Editing a minibinder against the ribosomal silencing factor RsfS

The starting design is a helical minibinder of 72 residues, set against exposed strands and neighbouring helices and loops of RsfS from Clostridiaceae.

Target sequence: MINNTMETVKIIIKAIDEKKGLDIRILDINNVSNIADFFIIAHGKSTRQVKAIADEIEKSLKEKAVLLGHKEGYRDGKWILLDYIDVVVHVFTEDERAFYGVERVWKDAKDICLDNF

Starting binder sequence: PPDLEEALELFRKIRRKYRAGEDYREDFRRLIELVAEHPEFRPQFMLLLATLSLEDAKEFMEELDERERRRR

Computed backbone of the complex, before any changes:
Amino acid sequence: MINNTMETVKIIIKAIDEKKGLDIRILDINNVSNIADFFIIAHGKSTRQVKAIADEIEKSLKEKAVLLGHKEGYRDGKWILLDYIDVVVHVFTEDERAFYGVERVWKDAKDICLDNF
Amino acid sequence: PPDLEEALELFRKIRRKYRAGEDYREDFRRLIELVAEHPEFRPQFMLLLATLSLEDAKEFMEELDERERRRR
Repeated sequence: MINNTMETVKIIIKAIDEKKGLDIRILDINNVSNIADFFIIAHGKSTRQVKAIADEIEKSLKEKAVLLGHKEGYRDGKWILLDYIDVVVHVFTEDERAFYGVERVWKDAKDICLDNF
Repeated sequence: PPDLEEALELFRKIRRKYRAGEDYREDFRRLIELVAEHPEFRPQFMLLLATLSLEDAKEFMEELDERERRRR
């Protein structure tokens, strides 16, 4: 079992990269609550790739005895949420990420999240 | 900033009520209203709400988009 939230983040990033996940963003939200320490956001080009990214994250963290608390959206594969308690991973398809305007509004909201750290 | 702190407190109240099986719809509406005034808050609160319910996060964004369309 790993004892460090940052090690969990590093494993997740490596898993996303392994499956060619794109535009990885990490939000440090530690200062804002006891909700989570980090959000990790990435996308894939297809629902198949998004599911593959999620599967690799689960596999990699299971090997380190890091328990998944909650998973949503896997069936559709357009927006998969993996809740690892202190770290929450959001994997979108490229189209779903664009539909919610995450890239555009994210740029506008970046200072709020980053400045809190 | 005070408005961000207010939005976070609303989210914490929603989370507490959601986990207790209580009615959080009034607080949810208030959060939408506050974030409508602060577009820079949208992605953070969309992602936070998704930790409780992906459907609520989608509804949140749809309501915000609807309000934006009405303003033109």

Binder helix 3 supplies the middle of the interface. Its L47 rests on target F39, I41, H90 and F92, while L48 and T51 also meet target F39, and P43 meets target V105. Binder M46 and A50, together with L54, A57, K58 and M61 of helix 4, gather around target W79 and Y100. Helix 1 runs beside the target loop from V32 to I35.

All structures and effects on binding come from computation, and none is measured. Each candidate edits the baseline, the best design so far, and edits always refer to binder residues.

Q: Do P1→D, F41→L and P43→A together raise, lower or preserve predicted binding?

A: They lower it. P1 and F41 have no lasting target contact in the baseline, whereas P43 touches target V105. The candidate cannot be placed reliably on the target, so its contacts cannot tell us which edit matters. The baseline stays.

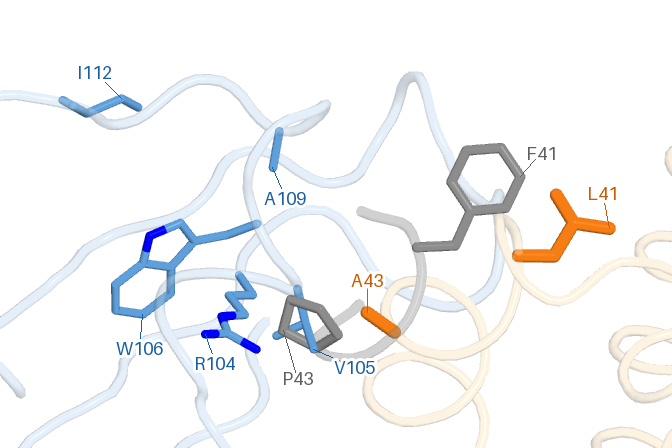
P43→A and F41→L with target R104, V105, W106, A109 and I112, showing old side chains in gray, new ones in orange and target residues in blue. Dashes in these pictures mark polar contacts in a single prediction; the text goes by what most predictions agree on, which may be fewer bonds.

Q: Do L4→V, R42→Q and L54→P make the modelled association less stable?

A: Yes, it becomes less stable, and its geometry is uncertain. Of the three original residues, only L54 holds a steady contact, lying against target E72 and W79 with a backbone hydrogen bond to E72. Proline lacks an amide hydrogen and restricts the backbone, which might disturb this arrangement, but the edit is not tested alone.

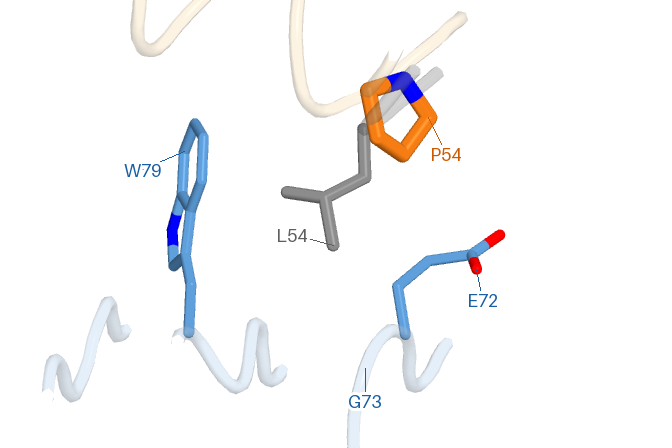
L54→P with target E72, G73 and W79.

Q: Is predicted binding worse or better with T51→V?

A: Better. Threonine touches target F39 and V88, and valine keeps both while adding target I35. The two side chains have nearly the same shape, but valine has a methyl in place of the hydroxyl, which probably suits these nonpolar neighbours. V51 enters the baseline.

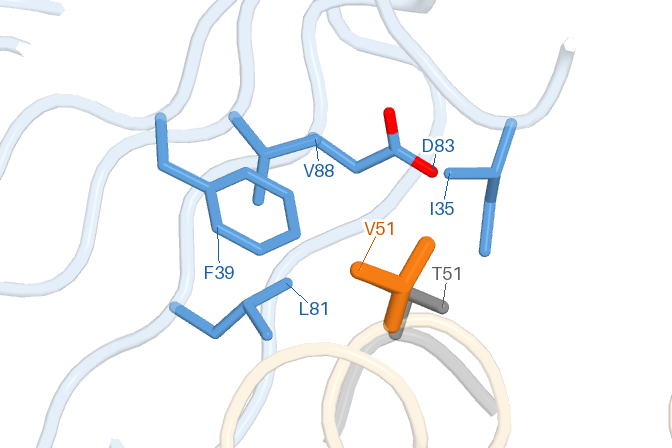
T51→V with target I35, F39, L81, D83 and V88.

Q: Is the A50→L variant expected to enhance binding?

A: No, it sharply reduces predicted binding. A50 sits against target W79, and with leucine there the model finds no dependable placement. The likely reason is space: a methyl fits beside the tryptophan ring, whereas three more carbons may force the surfaces apart. A50 stays.

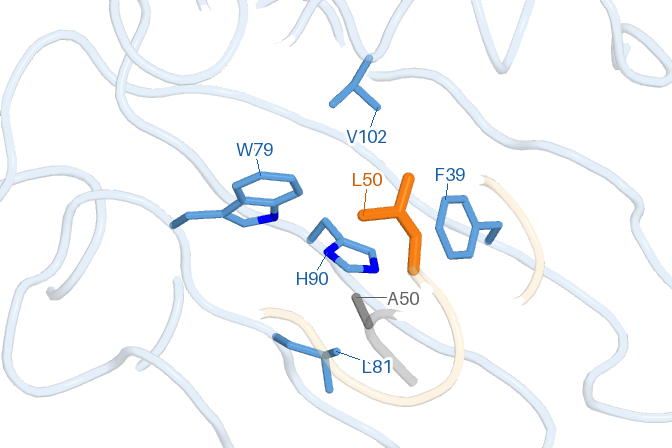
A50→L with target F39, W79, L81, H90 and V102.

Q: Indicate whether R42→E with A57→L raises, lowers or preserves predicted binding.

A: The pair lowers it greatly, leaving the binder's position unresolved. R42 only grazes target R104, while A57 lies against target W79. Leucine could crowd that ring, although the charge reversal at 42 may also contribute. Neither edit is kept.

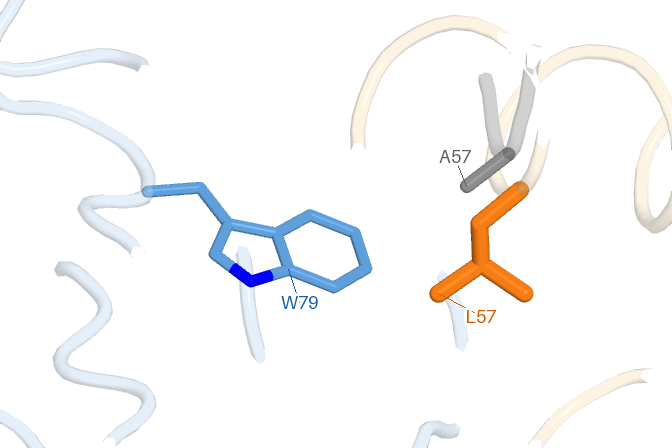
A57→L with target W79.

Q: Do F11→R, Q44→L and M61→Q make the computed association less stable?

A: Yes, much less stable, with no trustworthy arrangement of the complex. In the baseline, F11 meets target I35, M61 meets target Y100, and Q44 brushes target V105. Two hydrophobic contact residues turn charged or polar at once, a plausible cost, but the three effects cannot be separated.

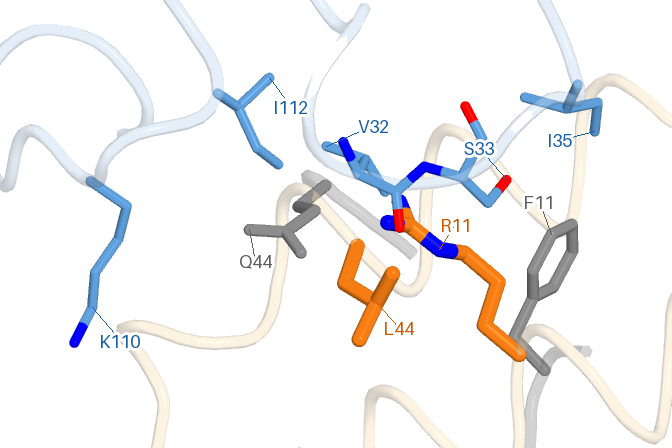
F11→R and Q44→L, overlaid on the baseline's pose, with target V32, S33, I35, K110 and I112.

Q: Is modelled binding worse or better with L47→F and V51→I?

A: Much worse. L47 touches target F39 and H90 in the baseline, and phenylalanine extends this to target I41, W79, F92, V102 and V105. I51 keeps valine's partners, but binder L48 loses target F39. Enlarging two central residues may overfill the interface and displace a neighbour, so more contacts need not mean a better fit. The baseline stands.

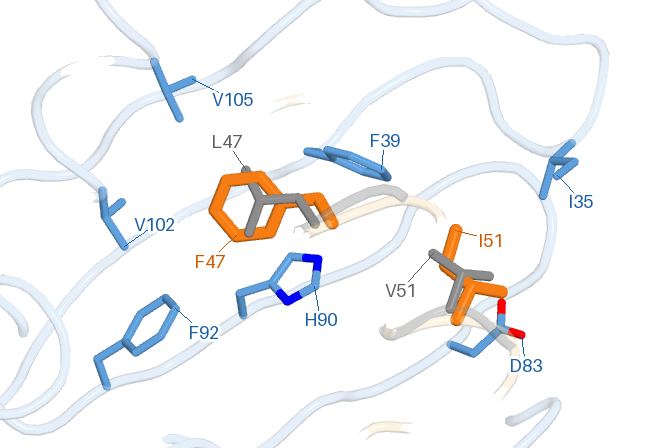
L47→F and V51→I with target I35, F39, D83, H90, F92, V102 and V105.

Q: Is the variant with L48→V and L52→F predicted to enhance binding?

A: No, it reduces predicted binding. Position 48 still touches target F39, and position 52 still only skims target E72, so the contacts do not explain the decline. Valine's weaker preference for helices is one possibility. Both leucines stay.

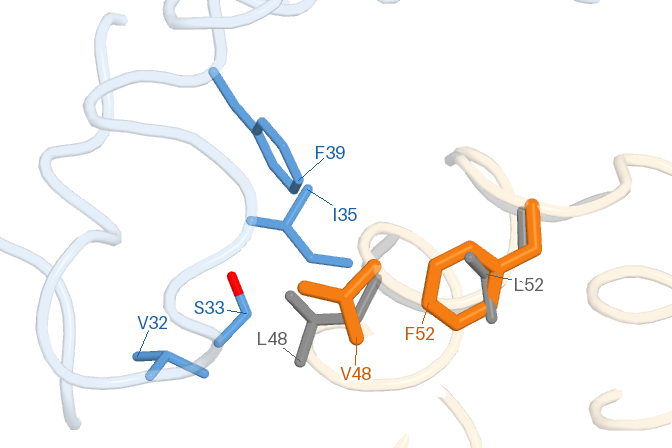
L48→V and L52→F with target V32, S33, I35 and F39.

Q: Do P43→I and S53→A raise, lower or preserve computed binding?

A: They lower it steeply, and no reliable binding mode emerges. P43 rests on target V105, and S53, in the loop before helix 4, lightly touches target E72. Branched isoleucine may fit poorly at 43, or the loop may need serine's hydroxyl, and this candidate cannot distinguish the two.

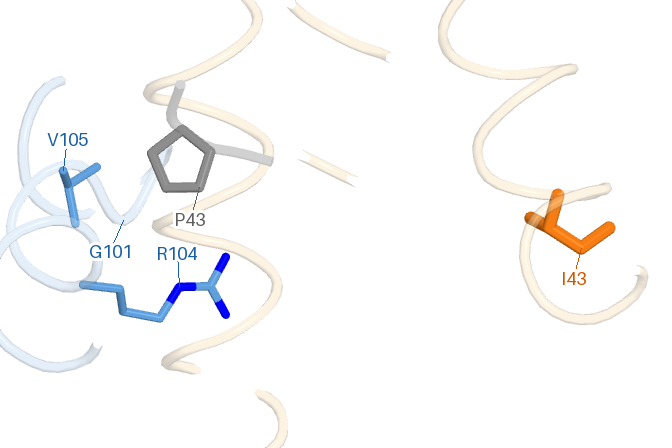
P43→I, overlaid on the baseline's pose, with target G101, R104 and V105.

Q: Do F11→Y and F41→L make the predicted association less stable?

A: No, stability is about the same. Tyrosine keeps an aromatic ring against target I35, and position 41 has no persistent target contact with either side chain. The pair appears tolerated but offers no advantage, so the baseline is unchanged.

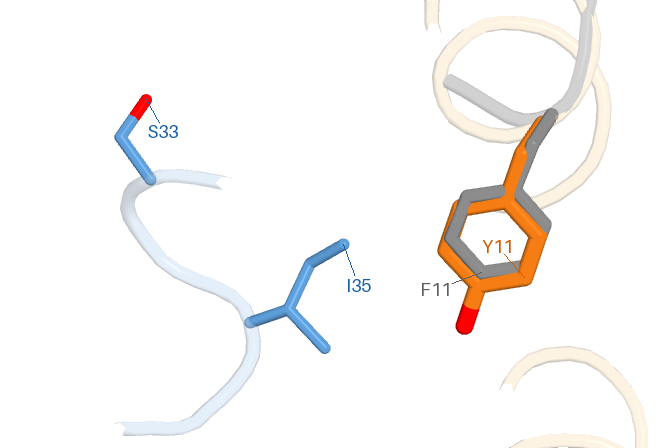
F11→Y with target S33 and I35.

Q: Is binding expected to be worse or better with P43→G and L47→S?

A: Far worse, and the model cannot settle the binder in place. The edits strip away side chains that meet target V105, F39 and H90. Serine probably leaves the central hydrophobic patch poorly covered, while glycine may loosen helix 3. Both edits are dropped.

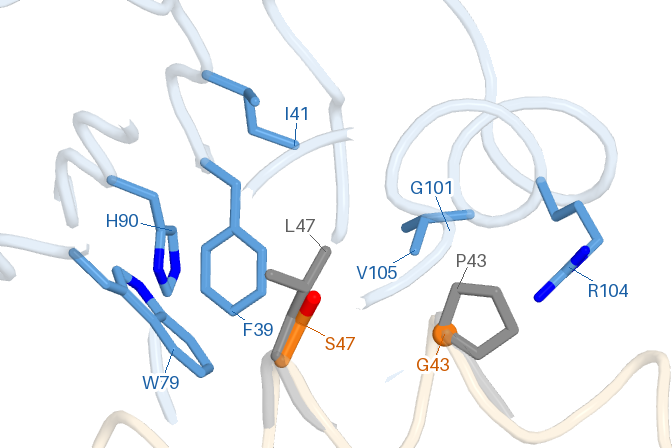
L47→S and P43→G with target F39, I41, W79, H90, G101, R104 and V105.

Q: Does the variant with R15→T, P43→V and L47→S enhance modelled binding?

A: No, it reduces it severely, again without a credible placement. R15 has only glancing contact with target S33, N34 and I35, while P43 and L47 have the partners just described. L47→S is common to this candidate and the previous one, which makes it a suspect, though position 43 changes in both too.

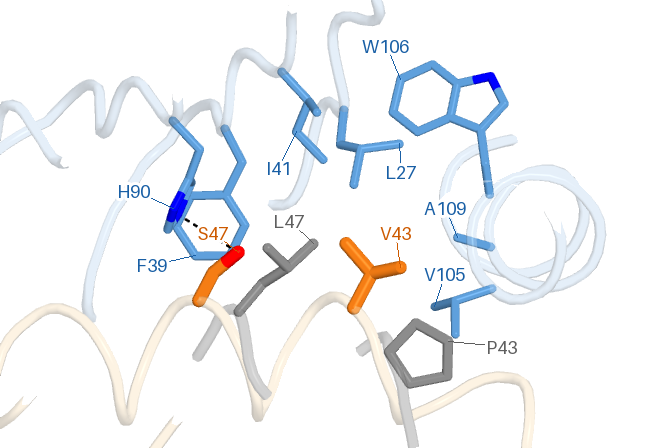
L47→S and P43→V with target L27, F39, I41, H90, V105, W106 and A109.

Q: Indicate whether Q44→R with L47→K raises, lowers or preserves predicted binding.

A: The pair lowers it greatly, and the complex is poorly defined. Q44 is at the fringe of target V105, whereas L47 lies on target F39 and H90. Burying lysine's charge there would probably be costly, although the added arginine may share responsibility. The baseline holds.

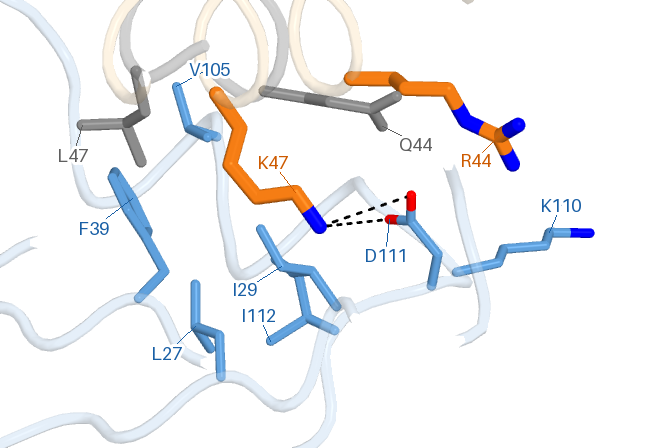
L47→K and Q44→R with target L27, I29, F39, V105, K110, D111 and I112.

Q: Do F11→S and R12→L make the modelled association less stable?

A: Yes, it becomes less stable. Serine loses the contact that F11 makes with target I35. Leucine touches target N34 but gives up R12's hydrogen bond to the backbone of target V32. Binder P43 gains a contact with target G101, apparently too little to offset the weaker hold of helix 1. Neither edit is kept.

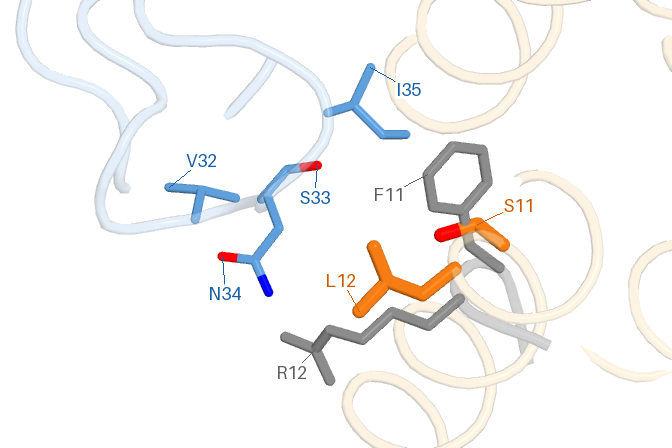
R12→L and F11→S with target V32, S33, N34 and I35.

Q: Is computed binding worse or better with A57→E?

A: Much worse, with no convincing position for the binder. This single edit replaces a methyl against target W79 with a longer, charged side chain. Since the candidate containing A57→L also fares badly, limited room is a plausible shared explanation, with charge a possible extra cost. A57 stays.

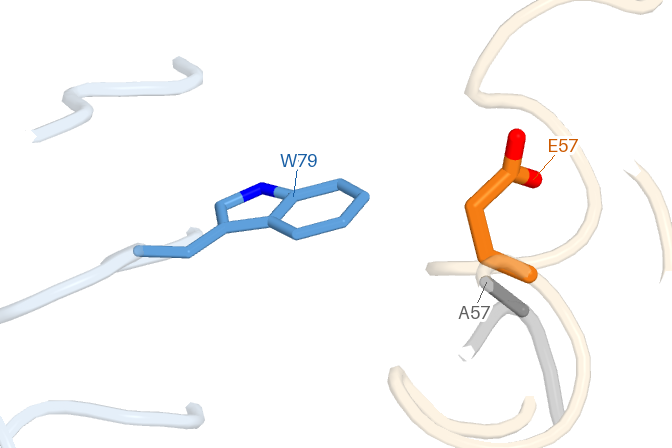
A57→E with target W79.

Q: Is the variant with R12→E and M61→A expected to enhance binding?

A: Yes, it enhances predicted binding. Position 12 exchanges its hydrogen bond to the backbone of target V32 for one to target S33, whose side chain can donate to a carboxylate. Alanine at 61 still touches target Y100, suggesting that methionine's length is unnecessary. Either edit could account for the gain, and both join the baseline.

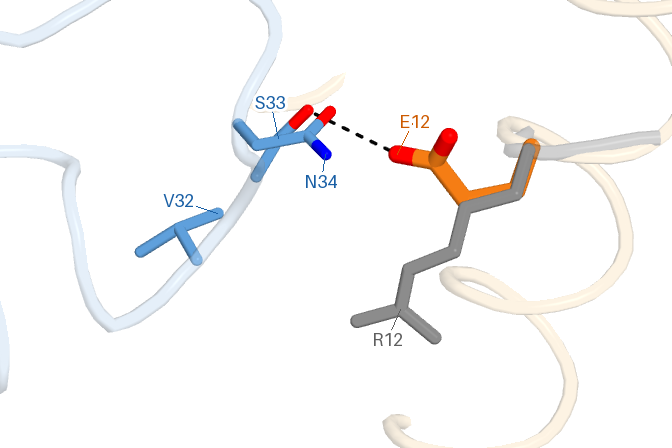
R12→E with target V32, S33 and N34.

Q: Do P1→G and F41→Y raise, lower or preserve modelled binding?

A: They raise it. Neither position has a steady target contact before or after, and binder Q44 even loses a hydrogen bond to target W106. The contacts leave this improvement unexplained. G1 and Y41 are carried forward.

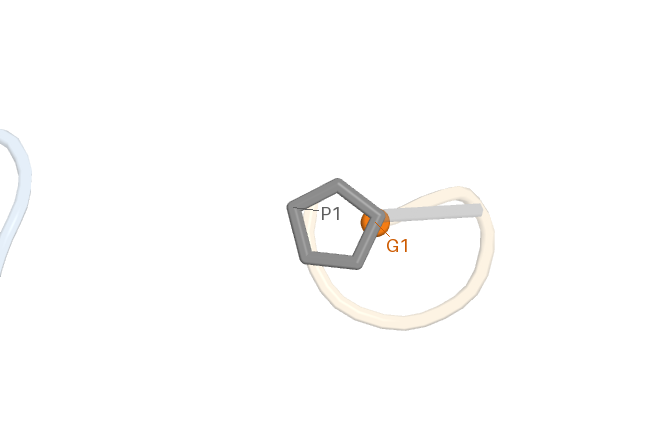
P1→G, with no target residue close enough to be drawn.

Q: Do L54→T and A61→Y make the computed association less stable?

A: Yes, stability falls. T54 keeps the backbone hydrogen bond to target E72 and adds another to that residue, but trades contact with target W79 for L81. Y61 retains target Y100, reaches target F99 and bonds to its backbone, while binder L47 loses target F92. The new hydrogen bonds may not repay the lost hydrophobic contacts, and the baseline stays.

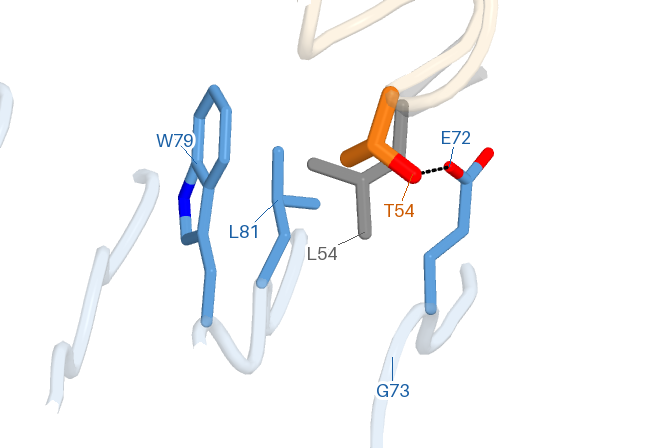
L54→T with target E72, G73, W79 and L81.

Q: Is predicted binding worse or better with P43→A, Q44→M and L64→V?

A: Better. Q44 has no steady partner in the baseline, whereas methionine reaches the nonpolar side chains of target V32, I112 and L114. Position 43 shifts from target V102 to V105, and 64 remains without a lasting contact. Binder L4 gains target I112, E40 gains target D108, and Y41 hydrogen bonds to target D111, although L47 loses target F92 and A57 loses target W79. The broader hold on the target's C-terminal stretch plausibly helps, but no edit is isolated. All three are kept, including P43→A, which also appeared in the unsuccessful first candidate.

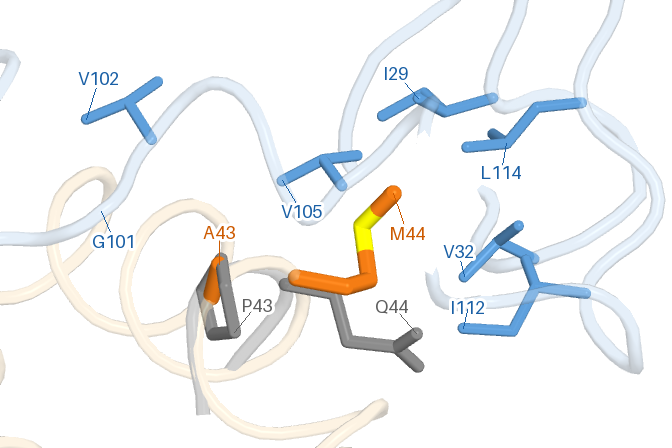
Q44→M and P43→A with target I29, V32, G101, V102, V105, I112 and L114.

This last candidate is the overall best, carrying P1→G, R12→E, F41→Y, P43→A, Q44→M, T51→V, M61→A and L64→V. Its predicted binding is far better than the starting design's, and its interface is modelled with confidence.

Final binder sequence: GPDLEEALELFEKIRRKYRAGEDYREDFRRLIELVAEHPEYRAMFMLLLAVLSLEDAKEFAEEVDERERRRR

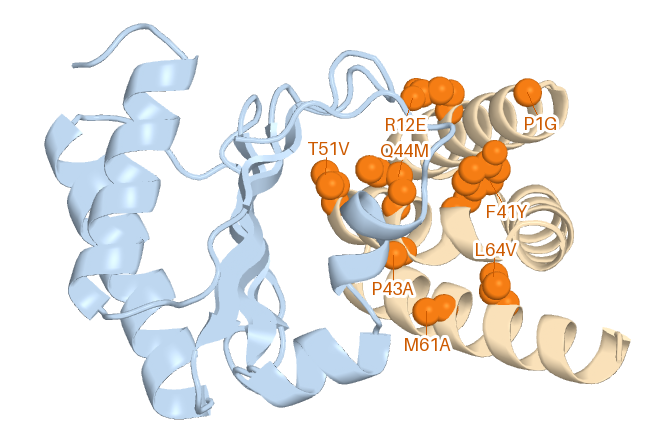
The whole final complex, with the target in pale blue, the binder in pale orange and side chains that differ from the start as orange spheres.

The predictions favor a closely fitted hydrophobic centre on binder helix 3, with leucines at 47 and 48 over target F39 and valine at 51 among target I35, F39 and V88. Around target W79 and Y100, they favor alanines at 50 and 57, accompanied by M46, L54 and K58, with alanine sufficient at 61.

At the edges, the favored design has a ring at 11 against target I35, and polar residues at 12 and 15 that hydrogen bond to target S33 and N34. It also has methionine at 44 reaching target V32, I112 and L114, beside A43 and Y41, although these choices are supported only in combination.

The clearest things to avoid are leucine at 50 and glutamate at 57, each very damaging to predicted binding on its own. Combined edits also argue against polar or charged residues at 47, enlarging 47 and 51 together, and giving up leucine at 54. On this target, the predictions reward side chains that fit the available space more consistently than those that simply add contacts.